The target is GrlR, a T3SS negative regulator from Alphaproteobacteria.

Target sequence: MLPDGRYSAWFRIPDKEGMGIITLADGRLSGGDTVIAYSGSYIQNGDAFTATIATRRHADGQPTIFGIDEVEIDLVGTSKTTTASCRGVVKQRPDVPFEVVLVRMEG

Starting nanobody, numbered sequentially along its chain: QLQLVESGGGLVQAGGSMRLSCAASGTSYIDWVGWHRQAPGKQRELVAKIFGGRPSYDDSVKGRFTISRDNTKNTVYLQMNSLKVEDTAVYYCAAITVGDPGEMYWGQGTQVTVSS

Folding the sequences together gives this model.
Amino acid sequence: MLPDGRYSAWFRIPDKEGMGIITLADGRLSGGDTVIAYSGSYIQNGDAFTATIATRRHADGQPTIFGIDEVEIDLVGTSKTTTASCRGVVKQRPDVPFEVVLVRMEG
Amino acid sequence: QLQLVESGGGLVQAGGSMRLSCAASGTSYIDWVGWHRQAPGKQRELVAKIFGGRPSYDDSVKGRFTISRDNTKNTVYLQMNSLKVEDTAVYYCAAITVGDPGEMYWGQGTQVTVSS
Repeated sequence: MLPDGRYSAWFRIPDKEGMGIITLADGRLSGGDTVIAYSGSYIQNGDAFTATIATRRHADGQPTIFGIDEVEIDLVGTSKTTTASCRGVVKQRPDVPFEVVLVRMEG
Repeated sequence: QLQLVESGGGLVQAGGSMRLSCAASGTSYIDWVGWHRQAPGKQRELVAKIFGGRPSYDDSVKGRFTISRDNTKNTVYLQMNSLKVEDTAVYYCAAITVGDPGEMYWGQGTQVTVSS
């Protein structure tokens, strides 16, 4: 199970990748990068990690790797103590392969 | 490893009903399962899903379509009622297994054609 704290989120689709910072606490997920904010919830059961995330733009800048600012994402993943590897489904682009790796930042 | 096979598509008149089935074979646990559709010249769109045991639907099909899952048969269903010509598409079953990372699997698709 992932402990509460800050995580770097490394995410990619076939030709693009990006990074953001998230905070996990009490089943709530929040964070973002310099232009896009993330919010959502997560559930952990043993090593299983699942989440639902919505994005929105909060500043001018480059588009998301999906080409749209507001997406809904389901994550299905497996966690270790400091990392999680997830497969994502993006509601607005469901045929695009999407991966996320979470890595715990300083504790 | 997971294999998904859709069945149940075909031709139906507007206002009619049809049930799609997605048989899953393999030993992997499925955490996320959904039905998508793609009409000619359009992007694939999520129609219905079960995630965390909870079904949810695109607004365009709410009240008309029902997703369900029979874990004893390892099969996912999409009951489609009150069909409209606009529902004409290839319907795809998709699932994500638990893994590191989990893998997303797609079925071959089944054609649904709704005639007026």

Every structure and outcome here comes from computational prediction rather than measurement.

Q: The binder's M104, in CDR3, rests against the target's V89. In the model, does M104->E tighten or loosen the complex?

A: It loosens the modelled complex, and no reliable pose emerges. Putting a charge beside valine probably costs hydrophobic contact in this setting. The starting design remains the incumbent, meaning the best design so far.

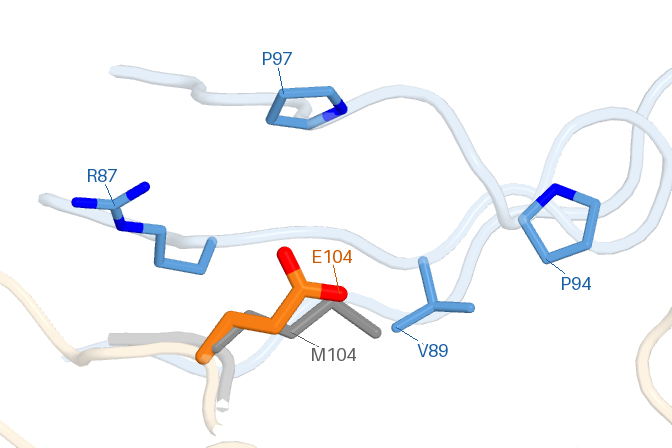
M104->E near the target's R87, V89 and P94, with the old side chain gray, the new one orange and target residues blue. Dashes in these pictures mark polar contacts in a single prediction; the text goes by what most predictions agree on, which may be fewer bonds.

Q: The binder's G52, in CDR2, has no consistent contact with the target. What does G52->N do to predicted affinity?

A: It raises it greatly. N52 hydrogen-bonds to the target's T50, so the gain plausibly comes from an amide reaching a strand residue that glycine cannot. This design becomes the incumbent.

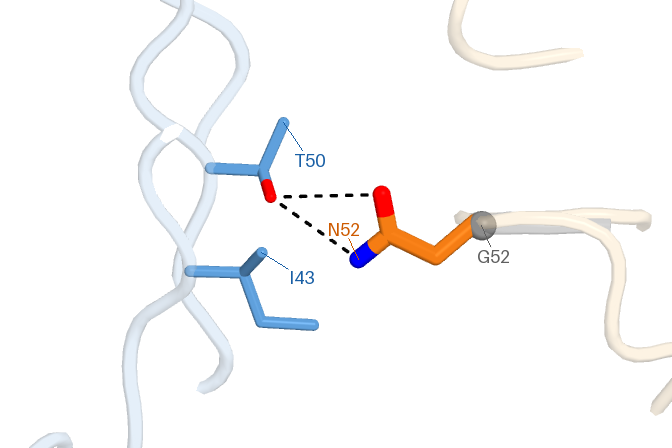
G52->N beside the target's I43 and T50.

Q: The binder's W32, in CDR1, hydrogen-bonds to the target's D74 and lies against D74, V76 and V89. Would I regret ordering W32->Y?

A: Probably; predicted binding gets much worse. The model cannot place the binder with confidence. Tyrosine is also an aromatic hydrogen-bond donor, but its smaller ring may be unable to reach the aspartate while covering the valines. W32 stays.

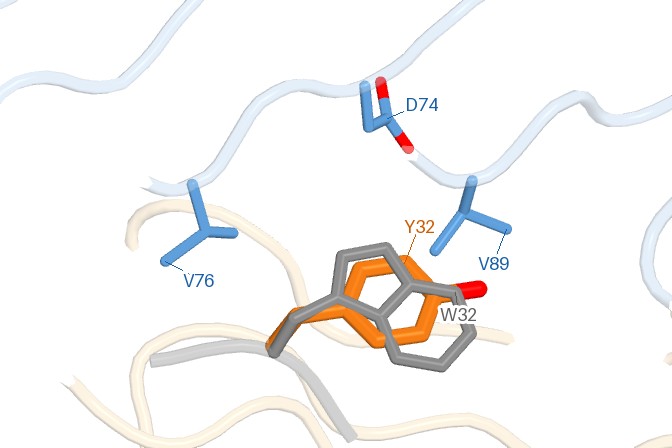
W32->Y with the target's D74, V76 and V89.

Q: In the binder's CDR2, F51 covers the target's T50, A51, D74 and V76, and N52 hydrogen-bonds to T50. In CDR3, G102 makes a backbone hydrogen bond and E103 a salt bridge to the target's R87. Do F51->L, N52->Y, G102->D and E103->Y together tighten or loosen the modelled complex?

A: They loosen it severely, leaving no dependable pose. Losing the phenyl ring, the amide or the salt bridge could each matter, but their effects cannot be separated. The incumbent stands.

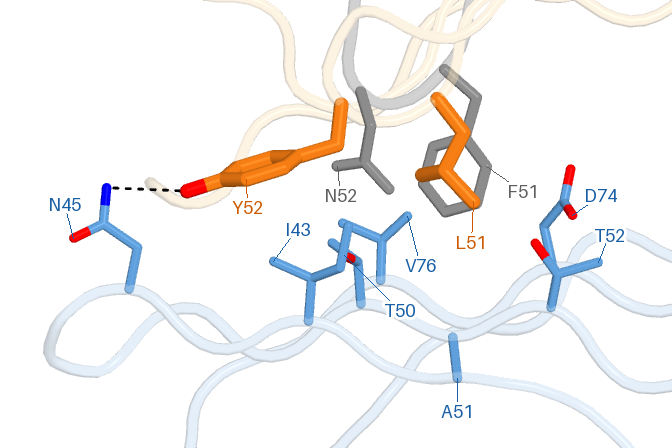
F51->L and N52->Y near the target's I43, T50, D74 and V76.

Q: The binder's D31, in CDR1, sits against the target's V76. What does D31->N do to predicted affinity?

A: It leaves it about the same. N31 only grazes the target's T50 and V76. The amide is close to aspartate in size, which suggests that the negative charge matters little here. D31 is retained.

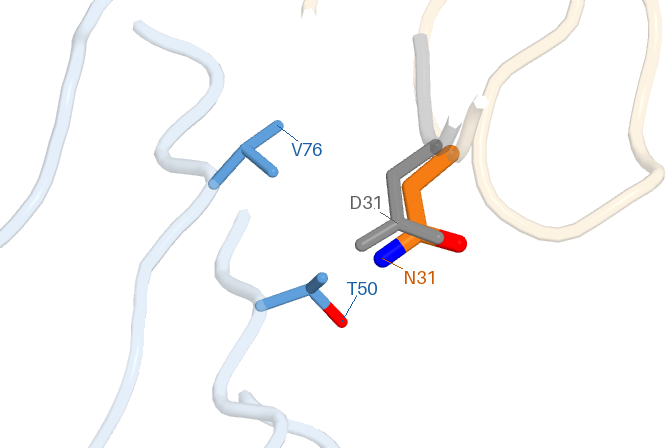
D31->N beside the target's T50 and V76.

Q: The binder's K49, in CDR2, forms a salt bridge with the target's D74. Is K49->Y a mutation I'd regret ordering?

A: Probably; binding is predicted to be far weaker, with no trustworthy pose. A neutral ring cannot replace lysine's charge pairing with the aspartate, and its bulk may also crowd the site. The incumbent keeps K49.

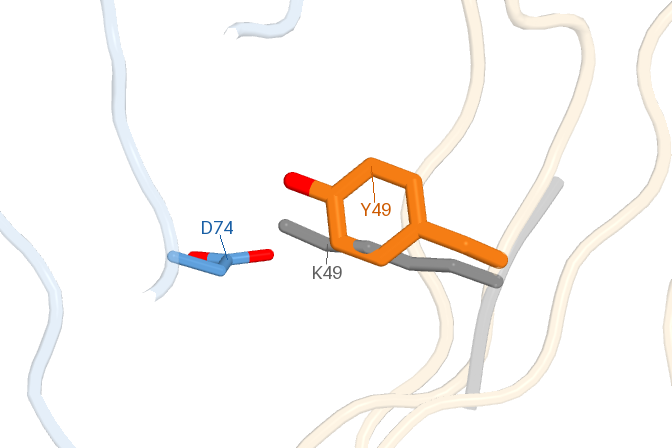
K49->Y with the target's D74.

Q: The binder's D31, W32 and F51 all meet the target's V76, with W32 and F51 also engaging D74. In CDR3, P101 brushes the target's S85 and R87. In the model, do D31->E, W32->Y, F51->L and P101->I tighten or loosen the complex?

A: They loosen it greatly, and the binder's placement becomes uncertain. W32->Y is very damaging alone and could be explanation enough, so little can be inferred about the other mutations. None is carried forward.

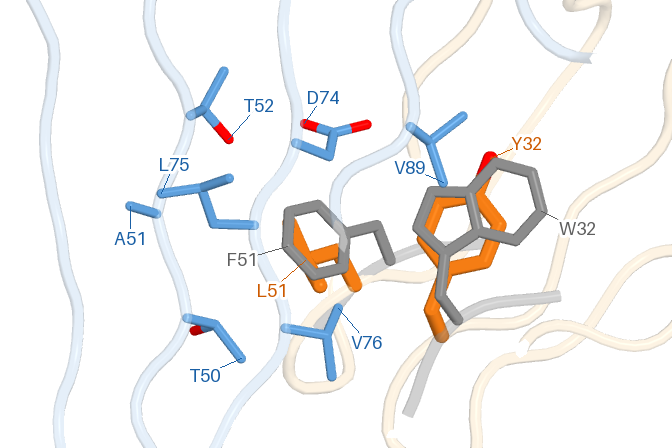
F51->L and W32->Y near the target's T50, D74, V76 and V89.

Q: The binder's G99, in CDR3, makes a backbone hydrogen bond to the target's T78. What does G99->S do to predicted affinity?

A: It leaves it essentially alone. S99 has no lasting target contact, while the binder's framework L46 gains contact with the target's P94. The loss and gain may offset each other. The incumbent is unchanged.

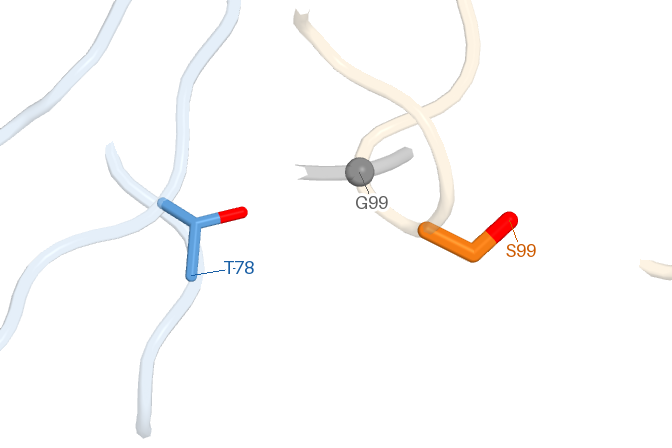
G99->S beside the target's T78.

Q: The binder's F51 spans the target's strand residues T50, A51, D74 and V76. Would I regret ordering F51->N?

A: Probably; predicted binding falls sharply, and the model settles on no convincing pose. A small polar amide is likely a poor substitute for a broad nonpolar ring lying across the strands. F51 stays.

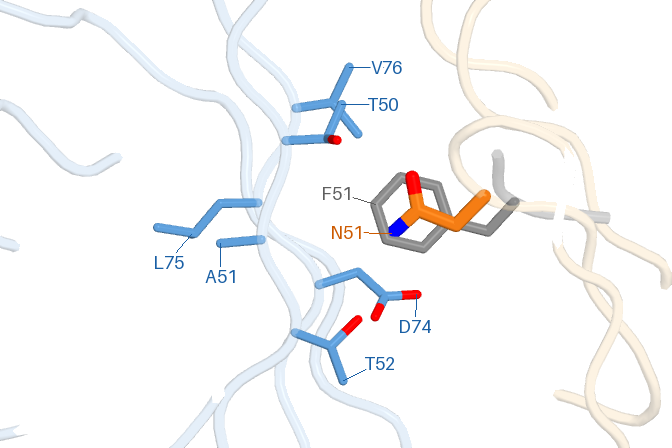
F51->N with the target's T50, A51, D74 and V76.

Q: The binder's G102 reaches the target's R87 through a backbone hydrogen bond. Does G102->L tighten or loosen the modelled complex?

A: It tightens it. L102 nestles against the target's G77, C86 and R87, although the binder's G99 loses its hydrogen bond to the target's T78. The added packing on the strands probably outweighs that loss. The new incumbent carries N52 and L102.

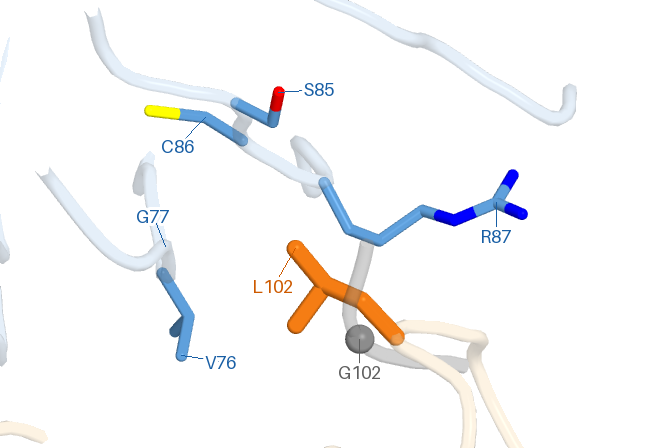
G102->L near the target's G77, C86 and R87.

Q: The binder's E103 now makes only glancing contact with the target's R87. What does E103->N do to predicted affinity?

A: It reduces it. N103 still skims R87, but the binder's L102 no longer packs against that arginine. In this design, the negative charge may help hold the loop near R87. The mutation is set aside.

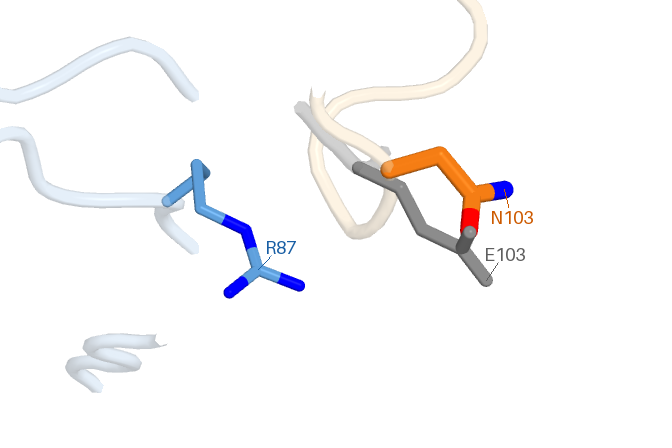
E103->N beside the target's R87.

Q: The binder's F51 still lies over the target's T50, A51, D74 and V76. Is F51->T something I'd regret ordering?

A: Probably; expected binding is far worse. T51 touches and hydrogen-bonds to D74 but gives up the rest of the patch. Elsewhere, the binder's L46 and V98 pick up the target's K91 and A48, respectively. These gains apparently cannot replace the ring's broad coverage, and F51 is kept.

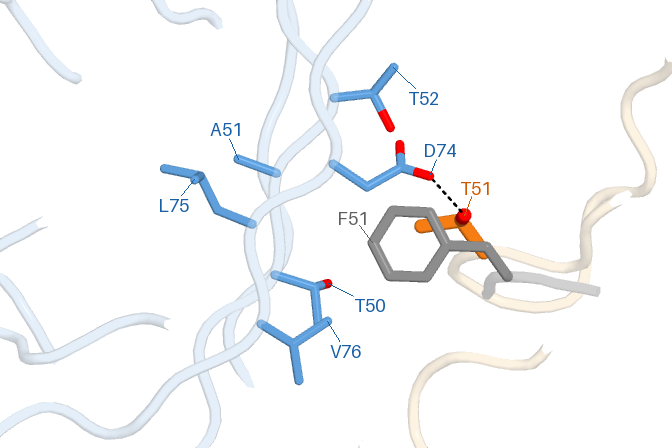
F51->T with the target's T50, A51, D74 and V76.

Q: The binder's V98, in CDR3, lightly touches the target's T78. In the model, does V98->H tighten or loosen the complex?

A: Neither; the modelled complex is about as tight as before. H98 lies against the target's A48, V76 and G77 and hydrogen-bonds to the G77 backbone, while the binder's L102 loses its packing on the target's R87. One part of the loop may be gaining at another's expense. The incumbent holds.

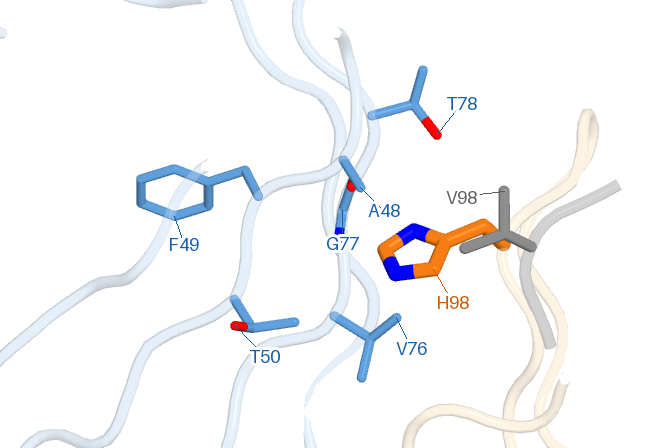
V98->H near the target's A48, V76, G77 and T78.

Q: The binder's D31 touches the target's V76, F51 covers the patch around it, and N52 bonds to the target's T50. The binder's L102 meets the target's G77, C86 and R87. What do D31->L, F51->Y, N52->Y and L102->Y do to predicted affinity?

A: They reduce it drastically, with no reliable pose to inspect. The bulkier tyrosines may crowd the strands, but no single mutation can be blamed. All are dropped.

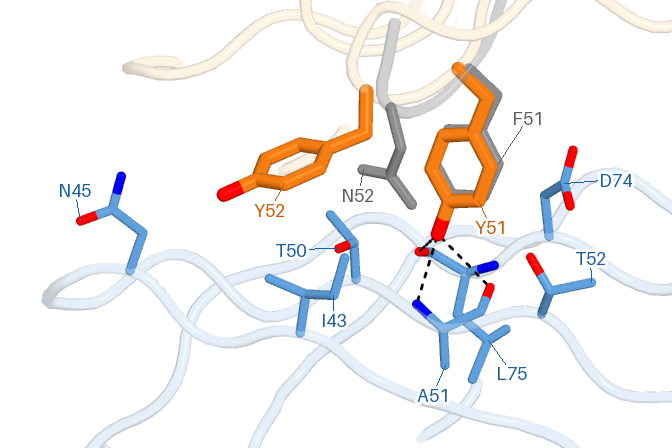
F51->Y and N52->Y near the target's I43, T50, A51 and D74.

Q: The binder's F51 and N52 engage the patch around the target's T50, while L102 packs against the target's R87 and E103 grazes it. Would I regret ordering F51->E, N52->F, L102->I and E103->L together?

A: Probably; computed binding is much poorer, and the pose is uncertain. Glutamate at position 51 would remove the ring and might repel the target's D74, though this design does not isolate that effect. The incumbent stands.

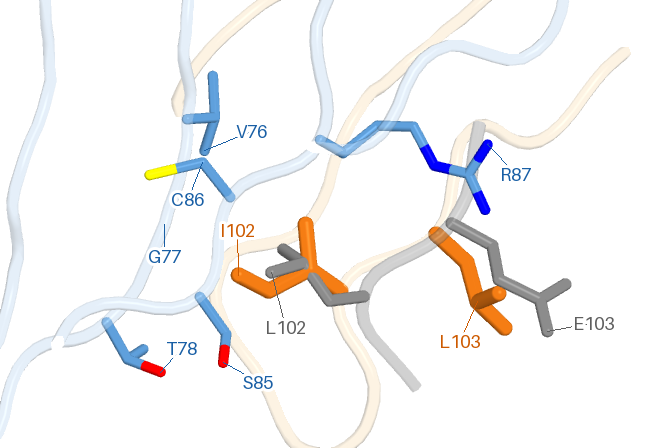
L102->I and E103->L, laid onto the earlier design's pose, near the target's G77, C86 and R87.

Q: The binder's M104 still contacts the target's V89. Does M104->R tighten or loosen the modelled complex?

A: It tightens it. R104 keeps the V89 contact and hydrogen-bonds to the backbone of the target's P94 and V96. Its long aliphatic stem probably stands in for methionine while its tip reaches backbone carbonyls. R104 joins N52 and L102 in the incumbent.

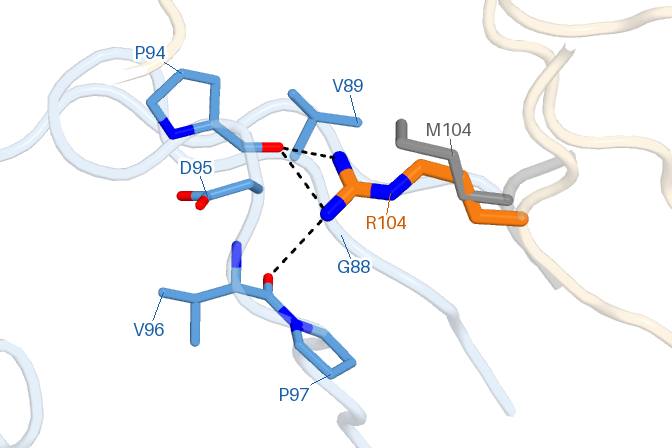
M104->R with the target's V89, P94 and V96.

Q: The binder's W32 engages the target's D74 and V89, and its L102 meets the target's C86 and R87. Its E103 brushes that arginine, and its R104 reaches the target's V89, P94 and V96. What do W32->M, L102->E, E103->Y and R104->L do to predicted affinity?

A: They lower it steeply, and no credible pose remains. Methionine and leucine cannot donate the side-chain hydrogen bonds of tryptophan and arginine, which may contribute, but the causes are entangled. None is kept.

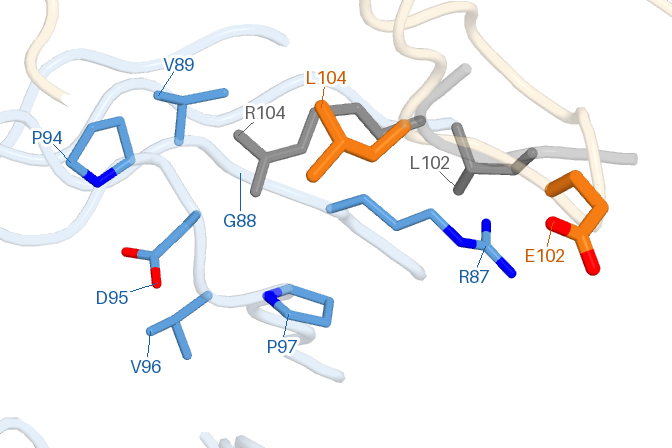
R104->L and L102->E near the target's R87, V89, P94 and V96.

Q: In the binder's CDR3, V98 rests on the target's T78, G99 has no stable contact, E103 skims the target's R87, and R104 holds the target's V89, P94 and V96. Would I regret ordering V98->H, G99->S, E103->N and R104->E together?

A: No, predicted binding improves. H98 lies against the target's D47 and A48 and makes a backbone hydrogen bond to T78. S99, N103 and E104 touch the target only lightly. The binder's framework Q43 gains packing and a hydrogen bond with the target's D95, and its P101 reaches the target's G77. Meanwhile, the binder's H36 loses its packing on the target's P94, as does L102 on the target's C86 and R87.

Introduced singly into earlier incumbents, these new residues are neutral or harmful. Together they may let the binder settle differently, but the contacts do not clearly explain the gain. This design becomes the incumbent.

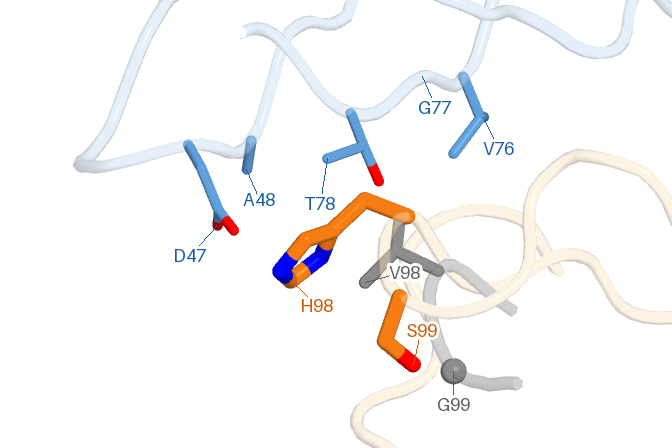
V98->H and G99->S near the target's D47, A48 and T78.

The best design overall carries G52->N, V98->H, G99->S, G102->L, E103->N and M104->E. It is predicted to bind far better than the start, with a confidently modelled interface.

Final sequence: QLQLVESGGGLVQAGGSMRLSCAASGTSYIDWVGWHRQAPGKQRELVAKIFNGRPSYDDSVKGRFTISRDNTKNTVYLQMNSLKVEDTAVYYCAAITHSDPLNEYWGQGTQVTVSS

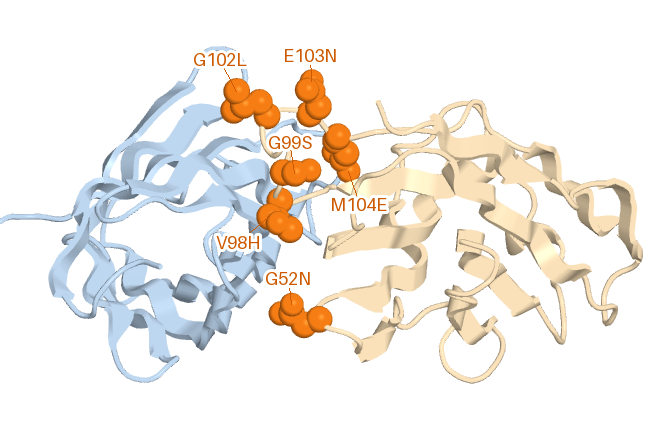
The whole final complex, with the target pale blue, the binder pale orange and side chains that differ from the start as orange spheres.

The predictions favor a binder that covers GrlR's strands with aromatic rings and gives the target's D74 polar partners. On the binder, that means tryptophan at 32 for packing and hydrogen bonding, lysine at 49 for the salt bridge, and phenylalanine at 51 across the target's T50, A51, D74 and V76. Asparagine at 52, bonding to T50, gives the largest predicted gain from a single mutation.

In CDR3, I96 and P101 supply nonpolar contact, and leucine is favored over glycine at 102. As a lone change at 104, arginine beats methionine and glutamate falls short of it. N103 and E104 are favored only in the combination with H98 and S99, so they are best carried as a set. Position 31 tolerates asparagine.

The predictions argue against tyrosine at 32 or 49, small polar residues at 51, and combinations that replace W32 or F51.